# Fitting a minibinder to a Sneathiella PAS domain-containing protein

Covering a nonpolar surface bordered by charges poses a chemical problem: a binder must exclude water without stranding polar groups. This site on a PAS domain-containing protein from Sneathiella combined prolines, leucines and phenylalanine with several arginines and acidic residues. The starting design was a helical minibinder of 63 residues.

Target sequence: MDDVLHHSYEKTKKVREEVRDPRIVELLDYYLEIHPKDQMPSRRVFDPFHLPRLLSHLTLVDVERDPYRFKFRVMGSTVTDNMELEGTGKYLDEIFPDIEEQYPYLDRVTVAEESRPVHRIGQPSLSFRTDFANLERVHLPLASDGKTVDMILSMFIYNAE

Starting binder: SEIKKELLKAAREKRKAAAEAEGEDGEYYARLYKIFAKLIKDVEAGLYDDAIMKDQLKFLKDM

Co-folded model of the target and the binder:
Amino acid sequence: MDDVLHHSYEKTKKVREEVRDPRIVELLDYYLEIHPKDQMPSRRVFDPFHLPRLLSHLTLVDVERDPYRFKFRVMGSTVTDNMELEGTGKYLDEIFPDIEEQYPYLDRVTVAEESRPVHRIGQPSLSFRTDFANLERVHLPLASDGKTVDMILSMFIYNAE
Amino acid sequence: SEIKKELLKAAREKRKAAAEAEGEDGEYYARLYKIFAKLIKDVEAGLYDDAIMKDQLKFLKDM
């Protein structure tokens, strides 16, 4: 009958309308495709071969709670190149000790707490970026049990202007 | 080739993980094994992009 979709699905559709970069649209369309009706998708349904050209732009973090900590599980090569850092296996707060009031942390807290995607366009948070580069990013919830966000899939698009 | 050696190693690790895991995790690891088998065929045929393969390996190993 009428299928009531999970809150994260409806929010992802709304974020899709705001996204500027077509590669992020491709990711969102795939995420909506694998999204179960009544719950969030798990990492187990994500197929890295569905979007092979996007993988370099993706990261995956594990979510710990009380307090929130985000540990990099996978970092795509475009992300590691732009950060000049291989952060796999490290916590976000280990890489950036003053992160708790900054968007990379706060956006992921929002994803984990509210079970919805977050989209942001603007300058990177790193203070030593030297130009007018824009960073467009999206953070998507994943839940192994469909209900509690335990991983966050993120995509990063680095623009020179 | 070095890429084929890495793929064979990763494939063996996922097959072992699939045999040891139960339920949905076992099915997931078995699916990853099939993906590695396909990649090995692509490498043997010369049908691959080095940069894409590097990131595919990152994700397949650690997801």

Every structure here was predicted, and every binding outcome came from scoring those modelled interfaces rather than from measurement. Each mutant carried changes to the binder and was compared with the baseline, the best design up to that point.

## 1. p.Glu24Asp

The p.Glu24Asp change left predicted binding about the same and was not kept. In a binder loop, glutamate had formed a salt bridge with target Arg44, which the shorter aspartate hardly reached. That ion pair appeared dispensable.

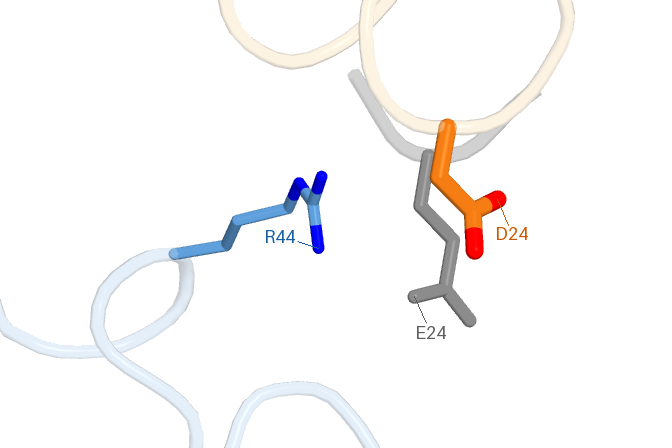
The p.Glu24Asp change beside target Arg44, with the old side chain gray, the new one orange and target residues blue. These views use one predicted model apiece and draw its polar contacts as dashes; only those that persist from model to model count as bonds in the text.

## 2. p.Tyr29Phe

By the score, p.Tyr29Phe was level with the baseline, which stayed. This helix 2 tyrosine had only grazed target Arg43, and phenylalanine made no steady contact, so the hydroxyl probably contributed little.

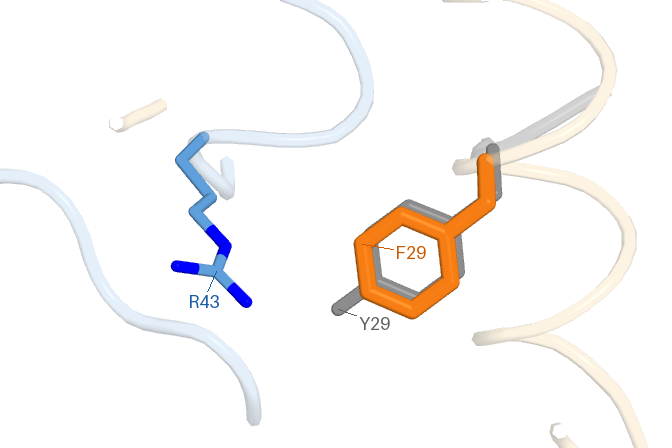
The p.Tyr29Phe change near target Arg43.

## 3. p.Leu39Glu and p.Asp55Arg

Together, p.Leu39Glu and p.Asp55Arg were predicted to weaken binding greatly and were discarded. Binder Leu39, in helix 2, had rested against target Phe49. Binder Asp55, in helix 3, had touched target Leu55 and Ser56 and hydrogen-bonded to Ser77 and its backbone. The mutant could not be placed reliably; either a charge beside the ring or the loss of those bonds could have been responsible.

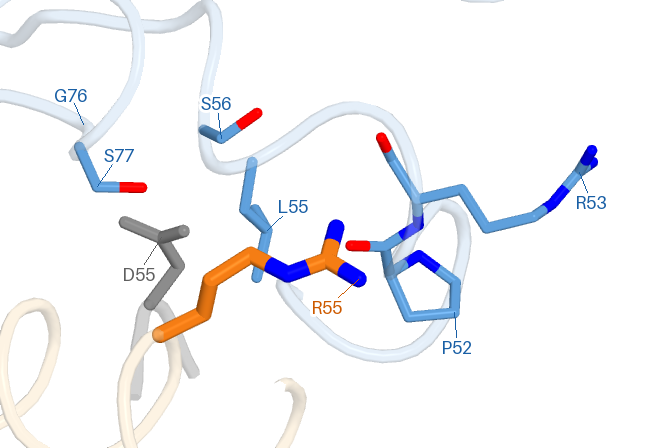
The p.Asp55Arg change, overlaid on the earlier pose, near target Leu55, Ser56 and Ser77.

## 4. p.Arg31Lys

The p.Arg31Lys mutant scored much like the baseline and did not replace it. Arginine in helix 2 had hydrogen-bonded to the backbone of target Arg44, whereas lysine found no steady partner. This bond, too, seemed expendable.

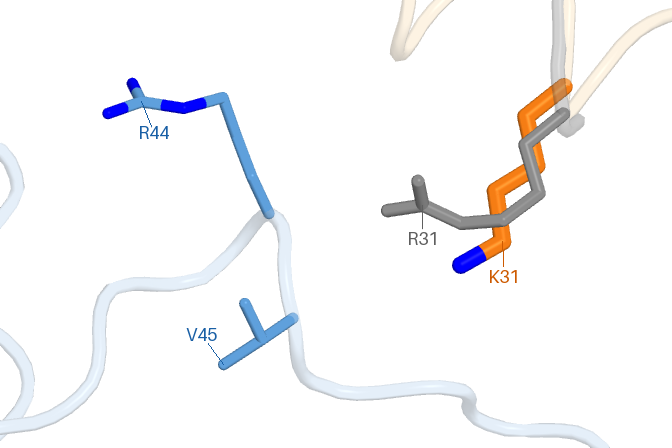
The p.Arg31Lys change near target Arg44 and Val45.

## 5. p.Ile52Phe and p.Asp55Glu

Combining p.Ile52Phe with p.Asp55Glu was inferior by the score, and the baseline stood. Isoleucine in helix 3 had lain against target Pro52, but the mutant's position was uncertain. The bulkier ring may have fitted poorly, or glutamate's extra methylene may have carried its carboxylate past target Ser77.

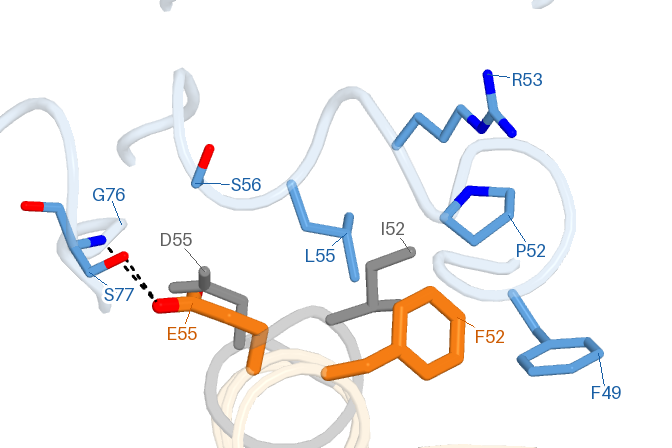
The p.Ile52Phe and p.Asp55Glu changes near target Pro52, Leu55 and Ser77.

## 6. p.Leu39Tyr and p.Phe59Ser

The pair p.Leu39Tyr and p.Phe59Ser was far inferior by the score and was dropped. Binder Phe59, in helix 3, had nestled among target Pro48, Leu55, Leu58 and Val74. No dependable pose emerged. Serine would probably have left that nonpolar pocket unfilled, although tyrosine might also have crowded target Phe49.

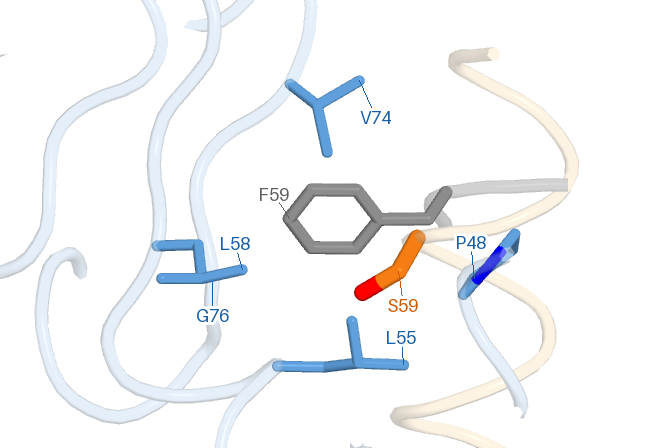
The p.Phe59Ser change, overlaid on the earlier pose, among target Pro48, Leu55, Leu58 and Val74.

## 7. p.Asp62Glu

The p.Asp62Glu change was predicted to strengthen binding and became the baseline. At the end of helix 3, glutamate retained the hydrogen bond from its backbone to target Arg73 and added packing against Arg73 and Val74, plausibly through its greater reach. Binder Phe59 also gained contact with target Gly76, while binder Asp55 lost contact with target Leu55.

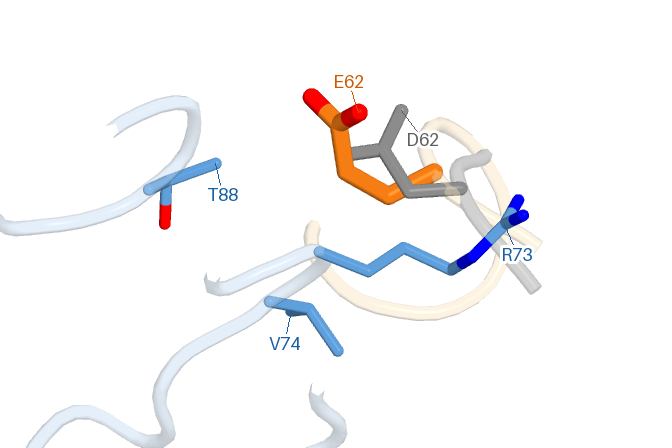
The p.Asp62Glu change beside target Arg73 and Val74.

## 8. p.Tyr28Arg and p.Ile52Thr

With p.Tyr28Arg and p.Ile52Thr, the mutant was far superior by the score, and both changes joined Glu62 in the baseline. Arginine in helix 2 lay against target Arg44 as tyrosine had, despite their like charges, and threonine preserved the contact with target Pro52.

These local contacts did not explain the gain, and neither change was isolated. A wider adjustment may have helped: binder Ile35, Tyr48 and Asp55 gained contacts with target Asp47, Pro52 and Leu55, respectively. Binder Phe59 left target Gly76. Binder Glu62 lost its backbone bond and its contact with target Val74, and now formed salt bridges with target Arg43 and Arg73.

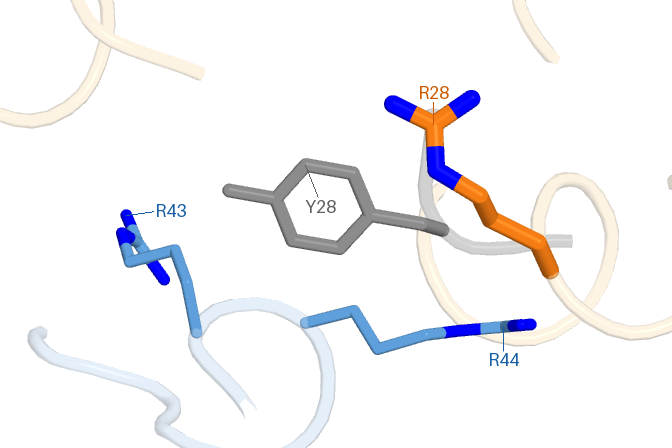
The p.Tyr28Arg change near target Arg43 and Arg44.

## 9. p.Asp55Gln

On its own, p.Asp55Gln was predicted to weaken binding sharply, so aspartate stayed. The mutant had no trustworthy pose. Aspartate's short carboxylate apparently suited the hydrogen bonds to target Ser77 better than a longer, neutral amide, consistent with the earlier mutants carrying arginine or glutamate here.

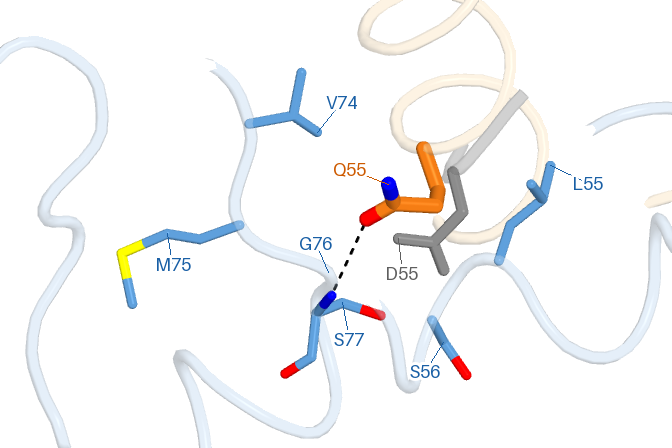
The p.Asp55Gln change near target Leu55, Ser56 and Ser77.

## 10. p.Leu39Ile and p.Leu60Pro

The mutant bearing p.Leu39Ile and p.Leu60Pro was markedly inferior by the score and was set aside. Both binder leucines had touched target Phe49, and no reliable arrangement replaced theirs. Proline, lacking a backbone NH, could have distorted helix 3, though isoleucine's different branching might also have mattered.

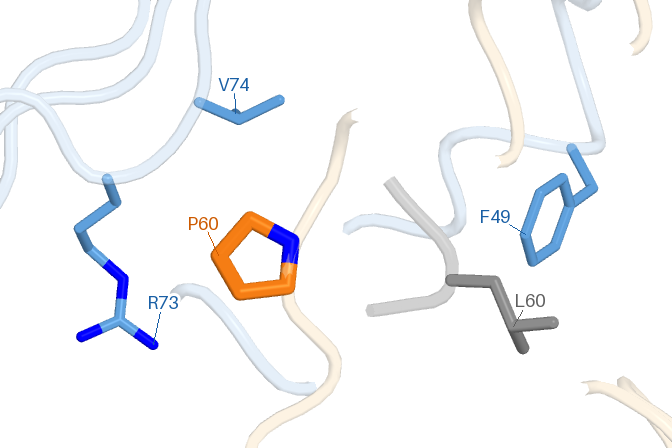
The p.Leu60Pro change, overlaid on the earlier pose, near target Phe49, Arg73 and Val74.

## 11. p.Gln56Met and p.Glu62Asp

Predicted binding hardly moved with p.Gln56Met and p.Glu62Asp, and neither was adopted. Methionine in helix 3 kept glutamine's contacts with target Phe49 and Leu55 and added Pro52. Aspartate preserved both salt bridges and touched target Val74. Glutamate's earlier advantage may therefore have depended on the surrounding sequence.

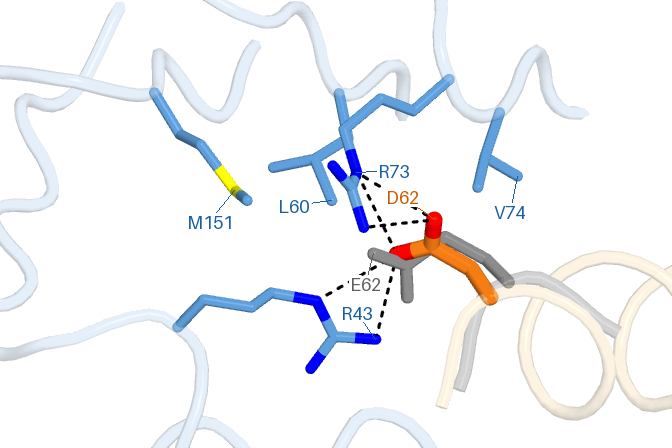
The p.Glu62Asp change near target Arg43, Arg73 and Val74.

## 12. p.Ala37Ser and p.Glu62Asp

Pairing p.Ala37Ser with p.Glu62Asp gave a near tie by the score, leaving the baseline in place. Neither residue at binder position 37, in helix 2, contacted the target steadily. Aspartate again paired with target Arg43 and Arg73, suggesting that either acid now served.

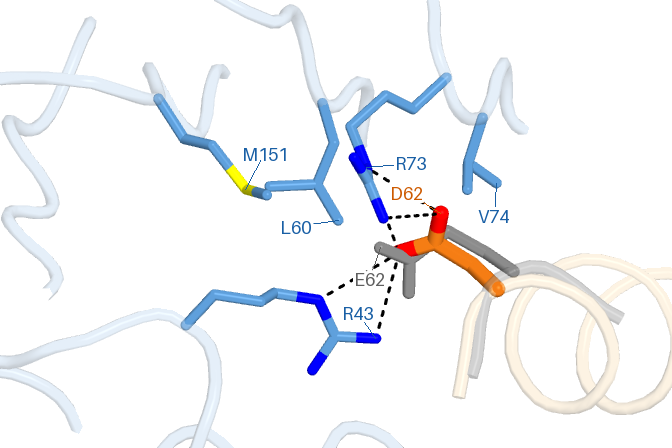
The p.Glu62Asp change with target Arg43, Leu60, Arg73 and Val74.

## 13. p.Thr52Glu and p.Lys58Ser

A large weakening of binding was predicted for p.Thr52Glu with p.Lys58Ser, and both were rejected. Glutamate traded packing on target Pro52 for a salt bridge with Arg53. Lysine in helix 3 had bonded to the backbone of target Met75 and paired with Glu86; serine merely brushed Val74. The new ion pair apparently could not offset these losses, whose shares remained unresolved.

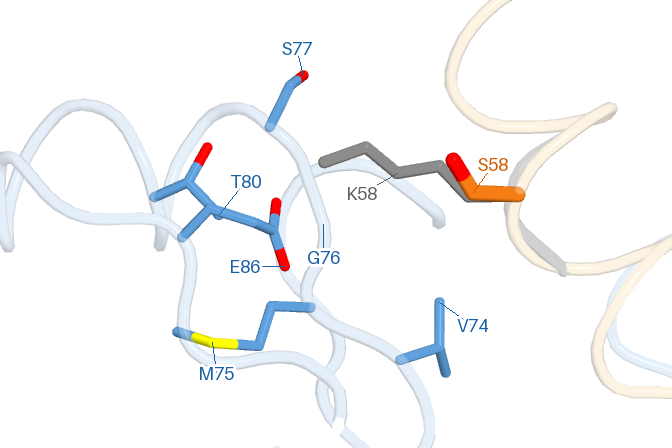
The p.Lys58Ser change near target Val74, Met75 and Glu86.

## 14. p.Glu27Val and p.Arg28Leu

The changes p.Glu27Val and p.Arg28Leu were roughly neutral by the score and were not retained. Binder position 27 had no steady target contact in either form. Leucine still lay against target Arg44, without the like charge, so a positive residue at binder position 28 seemed unnecessary.

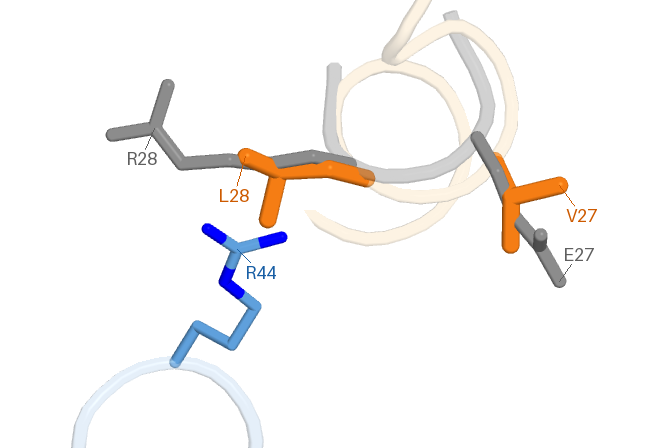
The p.Glu27Val and p.Arg28Leu changes near target Arg44.

## 15. p.Glu62Trp

The p.Glu62Trp mutant was about equal to the baseline by the score, so glutamate remained. Tryptophan surrendered both salt bridges and spread over target Phe46, Leu60, Val74 and Met151. Nonpolar burial seemingly compensated for the lost charge pairing.

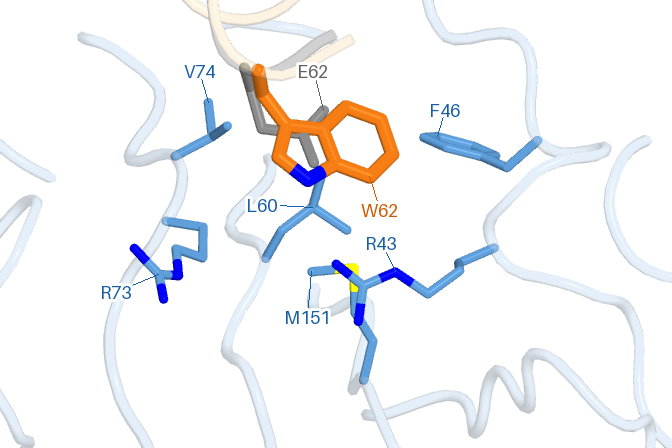
The p.Glu62Trp change among target Phe46, Leu60, Val74 and Met151.

## 16. p.Lys58Arg and p.Phe59Trp

Introducing p.Lys58Arg and p.Phe59Trp made little difference to predicted binding, and the baseline held. Arginine preserved lysine's bonds to target Met75 and Glu86 and also touched Ser77. Tryptophan kept phenylalanine's contacts and extended to target Phe46, Phe49, Leu60 and Leu153. The pocket apparently accepted a larger ring, but broader contact brought no net gain.

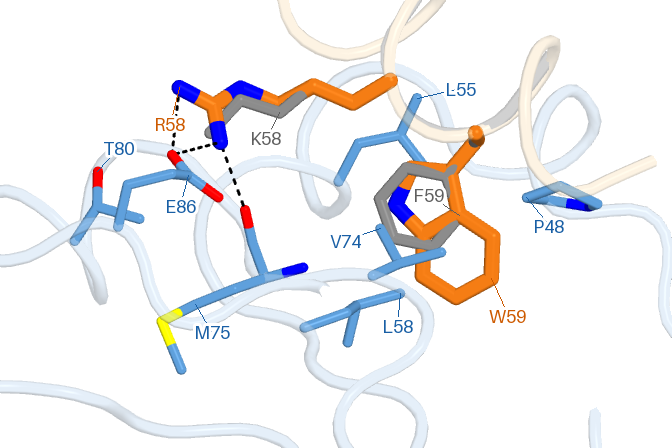
The p.Lys58Arg and p.Phe59Trp changes near target Pro48, Leu55, Val74, Met75 and Glu86.

## 17. p.Leu39Met and p.Glu62Phe

The combination of p.Leu39Met and p.Glu62Phe was predicted to weaken binding severely and was not kept. Methionine still met target Phe49, while phenylalanine exchanged the salt bridges for packing on target Arg43, Leu60, Arg73, Val74 and Met151. Helix 2 gained contacts, but binder Gln56 lost target Phe49 and binder Met63 lost target Pro48. Because tryptophan had been tolerated at position 62, methionine was a plausible culprit, though unproven.

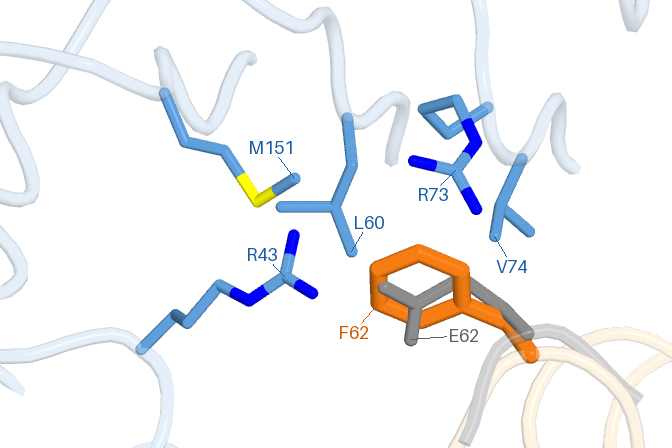
The p.Glu62Phe change among target Arg43, Leu60, Arg73, Val74 and Met151.

## 18. p.Gln56Arg and p.Phe59Asn

By the score, p.Gln56Arg with p.Phe59Asn was much inferior, and the baseline stayed. Arginine kept glutamine's contacts and added packing and a hydrogen bond to the backbone of target Pro52. Asparagine touched only target Phe49 and Leu55, abandoning Pro48, Leu58 and Val74. Binder Tyr48 and Thr52 also lost target Pro52. Poor filling of the pocket was a likely cause, although arginine could have contributed.

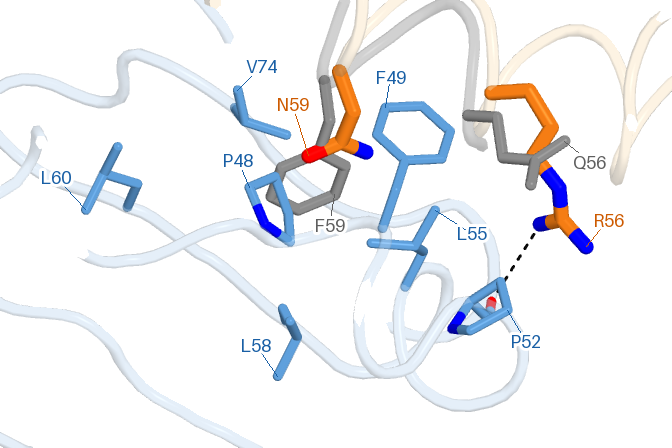
The p.Gln56Arg and p.Phe59Asn changes near target Pro48, Phe49, Pro52, Leu55 and Val74.

## 19. p.Phe59Trp and p.Glu62Tyr

With p.Phe59Trp and p.Glu62Tyr, predicted binding was essentially unchanged, and neither was carried forward. Tryptophan again reached widely across the pocket. Tyrosine replaced the salt bridges with a hydrogen bond to target Arg43 and packing that included Leu60, Arg73, Val74 and Met151, apparently an even exchange.

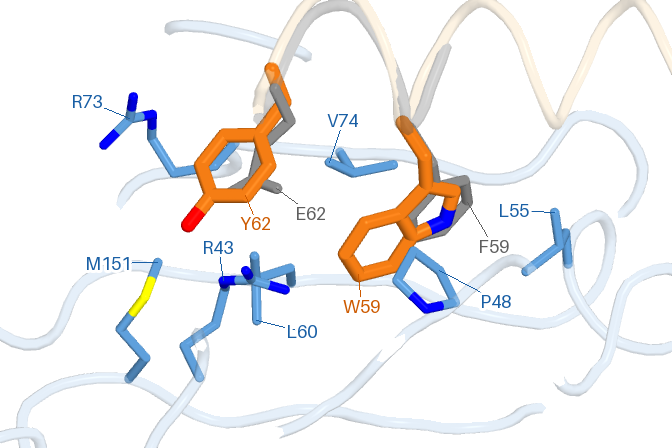
The p.Phe59Trp and p.Glu62Tyr changes near target Arg43, Pro48, Leu55, Arg73 and Val74.

## What the predictions favored

The best design was mutant 8, carrying p.Tyr28Arg, p.Ile52Thr and p.Asp62Glu. It was far superior to the start by the score, and its interface was modelled with confidence.

Final binder: SEIKKELLKAAREKRKAAAEAEGEDGERYARLYKIFAKLIKDVEAGLYDDATMKDQLKFLKEM

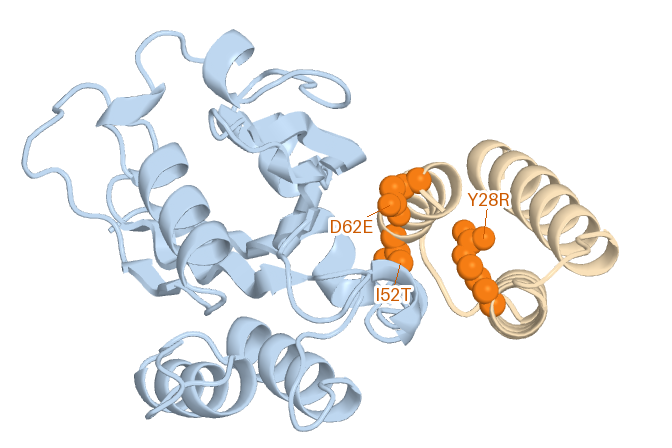
The final complex, with the target pale blue, the binder pale orange and side chains differing from the start as orange spheres.

The predictions favored an interface carried mainly by helix 3. The clearest preference was for binder Asp55, a short acid bonding to target Ser77. Binder position 59 suited phenylalanine or tryptophan among target Pro48, Leu55, Leu58 and Val74, and position 58 suited lysine or arginine reaching target Met75 and Glu86. Binder Leu39 and Leu60 covered target Phe49, and compact Thr52 met target Pro52. The evidence for all but Asp55 came from paired changes.

The margins were more permissive. Binder position 62 accepted either acid, tryptophan or tyrosine in the later designs, position 28 accepted arginine or leucine, and the bonds from positions 24 and 31 to target Arg44 seemed optional.

The predictions argued against longer residues at binder position 55 and, less directly, against small polar residues at 58 or 59, bulk or negative charge at 52, proline at 60 and any tested replacement of Leu39. Above all, they favored keeping the nonpolar pocket filled and the neighboring polar groups paired at the proper reach.